The target is an archaeal addiction module protein. Its site is a largely helical face, with hydrophobic side chains bordered by charged residues and loops.

Target sequence: MNKKIRVQDVFKSDLIPPNEINIMEMWLNSRVEKLEKLSDEKLKTLGERDKYSPDSKLAREILYRRNQK

The starting binder is a nanobody, numbered sequentially along its chain: DVQLVESGGGLVQAGGSLRLSCAASGFTFSDNQMYWGRQAPGKGREWVSGISASGRFTAYASSVKGRFTISRDNAKNTLYLQMNNLKPEDTALYYCVKLRNDNYPFYLLDDEYSYWGQGTQVTVSS

Computed backbone of the complex, before any changes:
């Protein structure tokens, strides 16, 4: 569990209706699962593409967590 | 061409069970999140359940959690919904749903950004 990316780590939680948070978490976990397969170089490229897109935010966060050793 | 073909609907008494299937083609099924949605007569569309590409993560609307189980078979390009303890309020046209671009989470119910099949009717009598 430690270092699991949560919806509130990517989006402000007060912007997500409470009844939609579980589907948002499933979506997020699916995206993280896909992106965590990428190399550090691909994550860096994706993270630099767009300041605001969810995939770019996730790529930066995954890369950050990988390098925390 | 994305094609989503639902089957398995029918008429069932309250407390009964049905298993829905969705045959998917025209995209790499195993790379995509998949969803079930529904629309009751005179009401708007609502999401029912979702499943990650690998099948590892699932989500359910509160009204169906504990009664419905989403699953997928990536070798057969097929999505399933096991529906148990059915209630009259579950009566709806049920749709297999794919986001056109699953990089953005907010568009599931907007058919400009999602593919919905033709639907399979589930009717639950009291």

Every structure and binding outcome described here is computed, and none is measured.

At the start, the binder's Y35, W47 and A59 gather around target I23. CDR1 and CDR2 follow the target helix from M26 to K34, while CDR3 meets target M24, W27, R31 and P54.

## Variant 1

F57V/N103Q lowers predicted affinity, so the starting design remains the parent. In that design, CDR2's F57 rests against target N29 and E33, and CDR3's N103 hydrogen-bonds to target R31. Shrinking the first and lengthening the second may disturb both contacts, but the variant cannot be placed reliably.

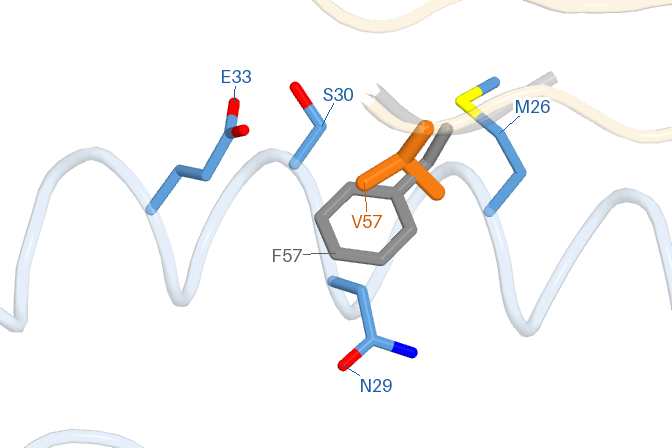
F57V near target M26, N29, S30 and E33, with the old side chain gray, the new one orange and target residues blue. Only one of the repeated predictions is pictured each time, with dashes for its possible hydrogen bonds; only those that persist from model to model count as bonds in the text.

## Variant 2

N103R/F106R, both in CDR3, gives a better predicted binder and becomes the parent. Position 103 trades its hydrogen bond to target R31 for a backbone bond to target W27, which binder D102 gives up. F106 lay against target M24, whereas R106 only grazes target E20. Binder Y104 also gains contact with target W27, so the benefit may come from a resettled loop.

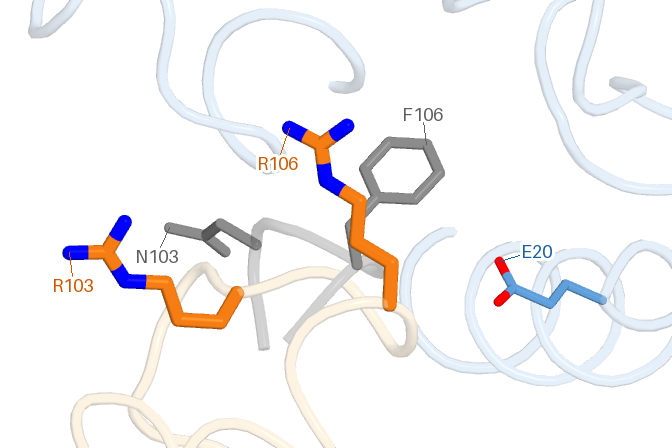
N103R/F106R with target E20, the old binder superimposed on the new pose.

## Variant 3

With S54V/P105V, predicted binding is much weaker, and the parent stays. Valine lacks the hydroxyl that bonds CDR2's S54 to target E33. In CDR3, V105 keeps proline's contacts with target M24 and W27 but loses I23. Binder A53 also loses its backbone bond to target S30. Both missing bonds and a looser loop could contribute.

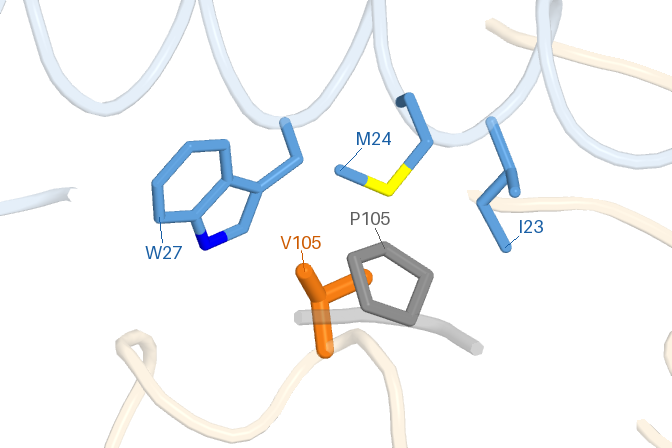
P105V beside target I23, M24 and W27.

## Variant 4

I51V/F57R, in CDR2, is a far poorer predicted binder and is dropped. The parent's I51 only brushes target M26, while F57 lies against target N29. A flexible, charged arginine may be a poor substitute for that ring, though there is no dependable pose to check.

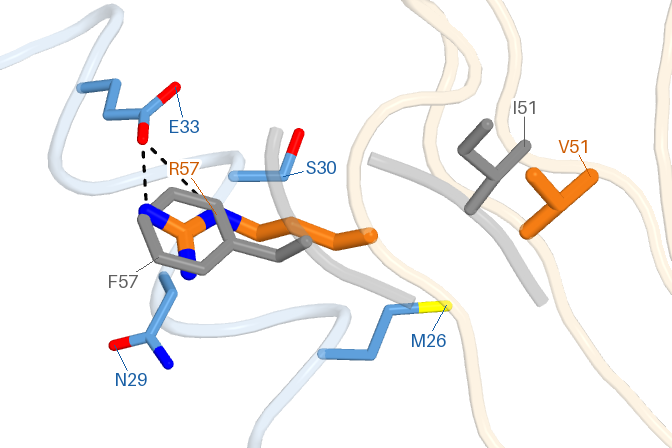
I51V/F57R with target M26, N29, S30 and E33.

## Variant 5

Predicted affinity is much lower for G50L/S52N, and neither mutation is kept. In the parent's CDR2, G50 sits at the edge of target M26 and S52 against target S30. Larger side chains could crowd this close approach to the helix, but their placement is uncertain.

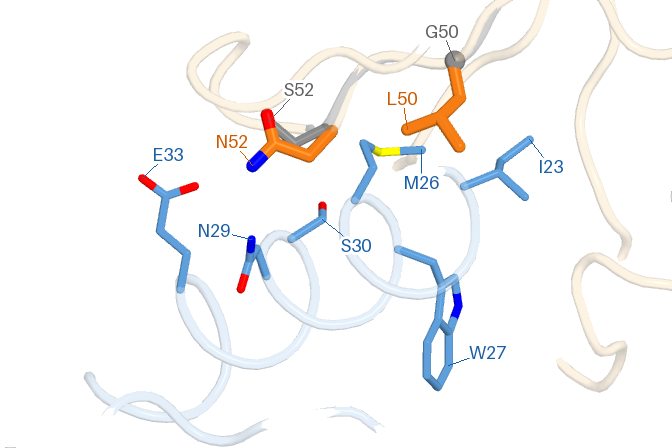
G50L/S52N overlaid on the parent's pose, near target I23, M26, W27 and S30.

## Variant 6

Q33W/Y104W makes predicted binding far weaker, leaving the parent unchanged. CDR1's Q33 fits against target M26, W27 and S30, and CDR3's Y104 against target F11, M24, W27 and P54. No reliable complex emerges, perhaps because one or both indole rings are too bulky.

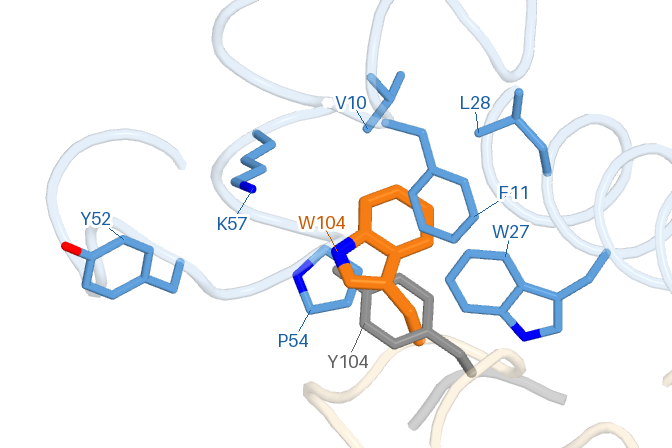
Y104W among target residues including F11, W27, Y52 and P54.

## Variant 7

S52F/S54A is a much poorer predicted binder and is set aside. It puts a large ring where binder S52 meets target S30 and removes the hydroxyl that bonds to target E33. The pose is unresolved, but crowding at position 52 would agree with variant 5.

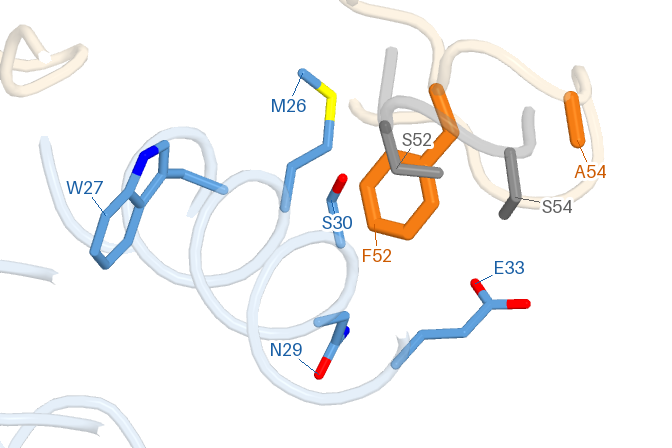
S52F/S54A near target M26, W27, N29, S30 and E33.

## Variant 8

S54M/Y104T leaves predicted affinity about the same, and the parent stands. M54 loses the hydrogen bond to target E33, and the smaller T104 loses target F11 while retaining M24, W27 and P54. New contacts may compensate, including a bond from framework W47 to the backbone of target N19. Binder S54's bond therefore looks dispensable, shifting suspicion toward P105V and S52F in earlier variants.

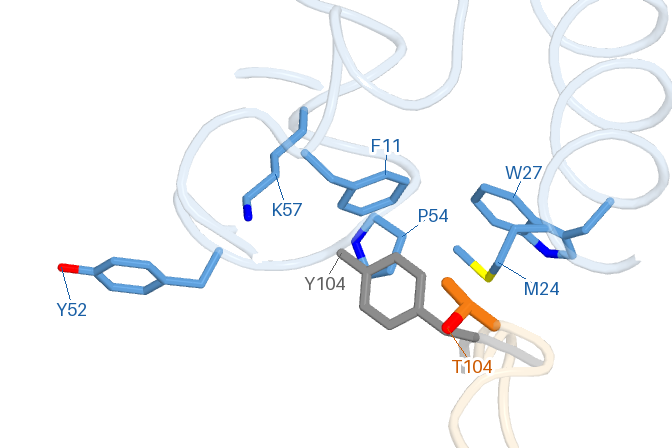
Y104T with target residues including F11, M24, W27 and P54.

## Variant 9

Predicted binding is stronger with Q33E/Y104P, which becomes the parent. Binder E33 keeps glutamine's packing against target W27 and S30, loses M26, and adds a hydrogen bond to S30 and a salt bridge to R31. P104 covers only target M24 and W27, giving up F11 and P54. An acid of glutamine's size plausibly suits this basic stretch of helix, though proline may also help by stiffening CDR3.

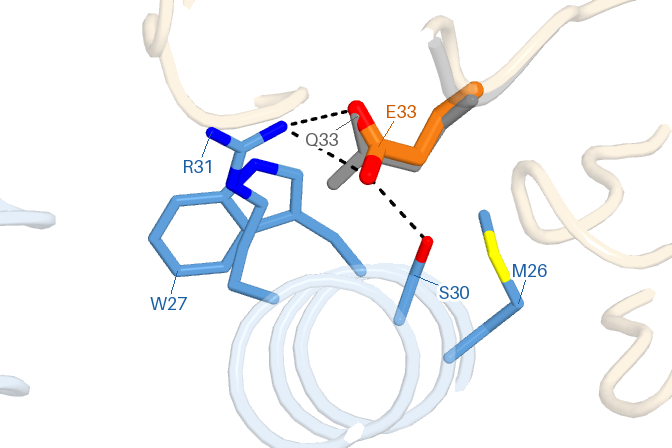
Q33E beside target M26, W27, S30 and R31.

## Variant 10

S52Y/R106I has far lower predicted affinity and is discarded. The parent's R106 only skims target L15, E20 and M24, while S52 sits against target S30. No trustworthy pose is available, but the result again suggests little room at binder position 52.

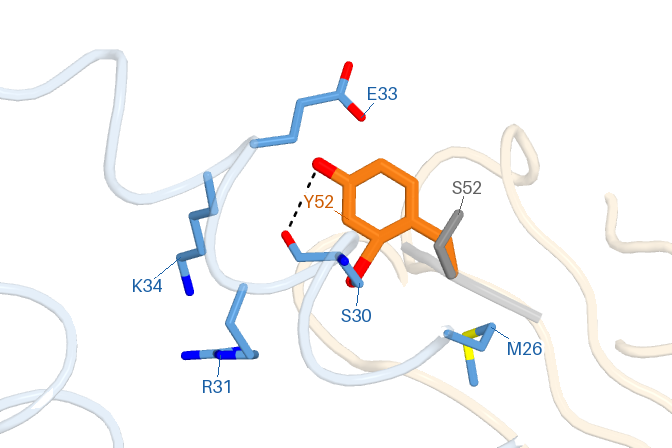
S52Y near target M26, S30, R31, E33 and K34.

## Variant 11

T58V/D102F is a comparable predicted binder and is not carried forward. CDR2 position 58 grazes target M26 with either side chain. In CDR3, D102 bonds to the backbone of target D55 but brings two negative charges together. F102 instead lies against target R31 and makes a backbone bond to target W27. The gains and losses may cancel.

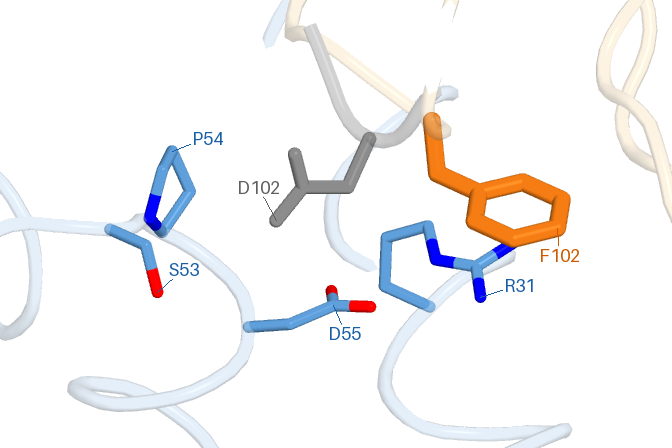
D102F with target R31, S53, P54 and D55.

## Variant 12

E33M/P105Y weakens predicted binding, so the parent is retained. Binder M33 contacts target W27, S30 and R31 but lacks glutamate's hydrogen bond and salt bridge. Y105 gains a hydrogen bond to target E20 while losing proline's contact with target W27. The new contacts apparently do not repay those losses.

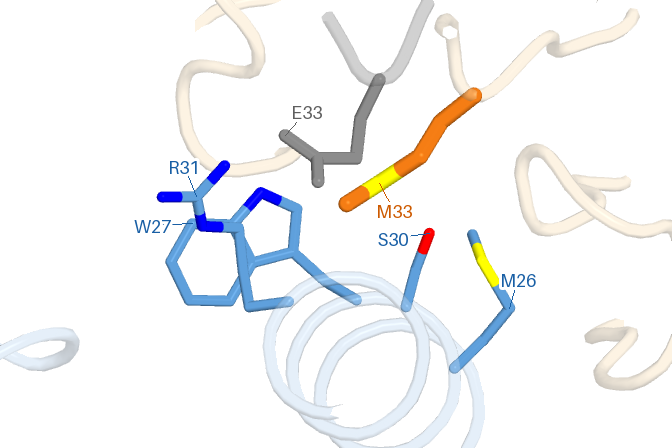
Binder E33M beside target M26, W27, S30 and R31.

## Variant 13

For N101G/P104K, predicted affinity is higher, and both mutations carry forward. K104 keeps proline's contacts with target M24 and W27, regains F11 and P54, and forms a salt bridge with target D14. Lysine seems well suited here, since its hydrocarbon stem can cross a hydrophobic patch and deliver a charge beyond it. N101 had no stable contact and G101 only brushes target R31, though glycine's flexibility could help the loop settle.

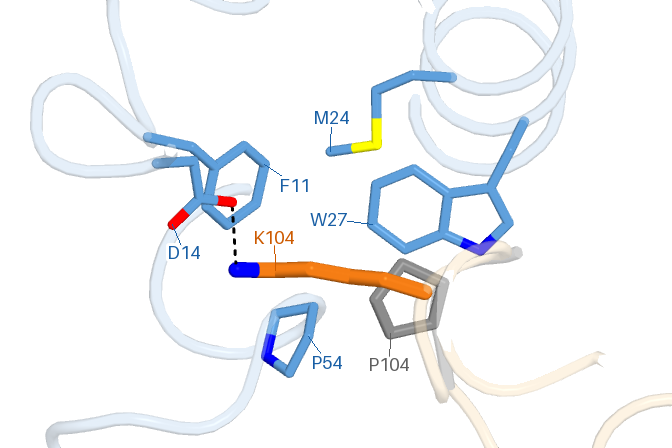
P104K with target F11, D14, M24, W27 and P54.

## Variant 14

S52W/D102N shows much weaker predicted binding and is not kept. Asparagine would remove binder D102's charge repulsion with target D55, but tryptophan adds great bulk where serine meets target S30. Crowding seems the likelier cause, although the variant has no dependable pose and D102N is not tested alone.

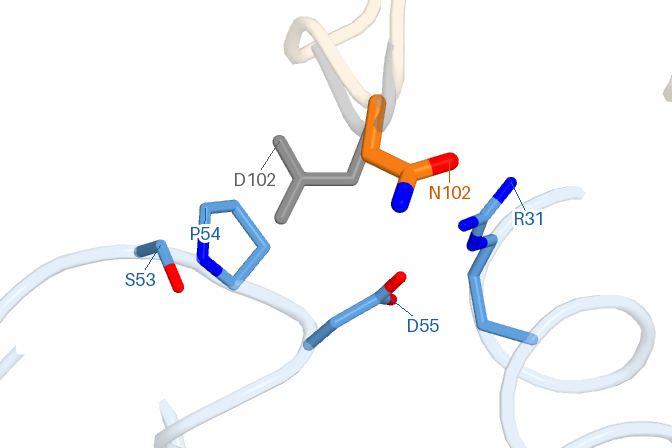
D102N overlaid on the parent's pose, near target R31, S53, P54 and D55.

## Variant 15

E33Q/K104Y, restoring two starting residues, is a far poorer predicted binder, and the parent stays. Binder Q33 still hydrogen-bonds to target S30 but loses the parent's salt bridges to target R31 and K34. Y104 covers the same hydrophobic patch as lysine without pairing with target D14. Because packing largely survives, the charges appear important, though their separate shares are unknown.

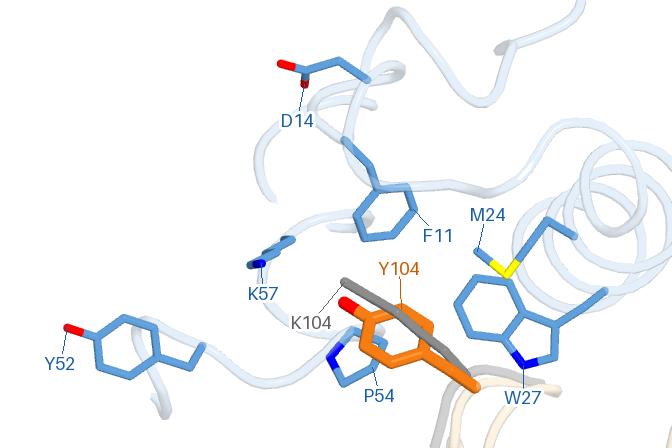
K104Y among target residues including F11, D14, M24, W27 and P54.

## Variant 16

Predicted affinity is essentially unchanged by I51V/R103Y, so the parent is retained. V51 grazes target M26 as isoleucine did, and Y103 preserves the bond to target W27. That bond uses the binder's backbone, which may explain the tolerance. The result also suggests that F57R was the main liability in variant 4.

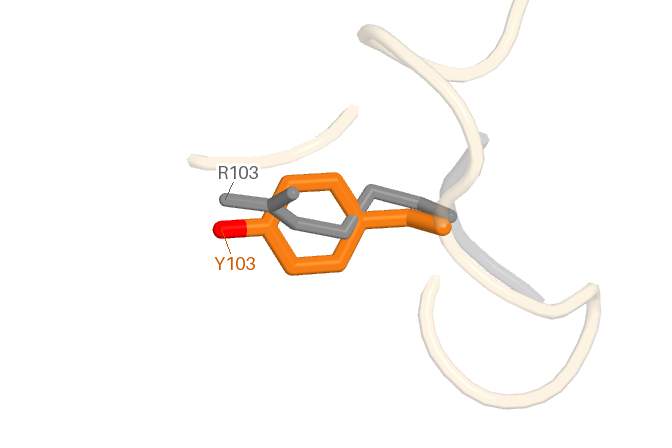
R103Y, with no target residue close enough to be drawn.

## The final design

Variant 13 is the best overall and a far better predicted binder than the start. It carries Q33E/N101G/N103R/Y104K/F106R.

Final sequence: DVQLVESGGGLVQAGGSLRLSCAASGFTFSDNEMYWGRQAPGKGREWVSGISASGRFTAYASSVKGRFTISRDNAKNTLYLQMNNLKPEDTALYYCVKLRGDRKPRYLLDDEYSYWGQGTQVTVSS

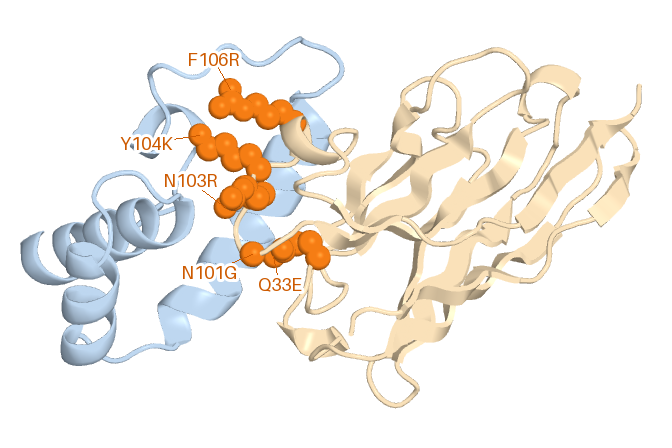
The final complex, with the target pale blue, the binder pale orange and side chains that differ from the start as orange spheres.

## What the target wants

The predictions favor covering target I23, M24, M26 and W27, with complementary charges around them. Binder Y35, W47, A59 and P105 supply much of the packing. Glutamate at binder position 33 pairs with target R31 and K34, while lysine at 104 spans the hydrophobic patch to target D14.

In CDR2, they favor small residues at 50 and 52 and phenylalanine at 57. Binder positions 51, 54, 58, 102 and 103 appear more tolerant.

The changes to avoid are enlarging binder S52, removing the charges at 33 and 104, and replacing F57 or P105. Each accompanies weaker predicted binding, but because the mutations come in pairs, these single-position preferences remain inferences.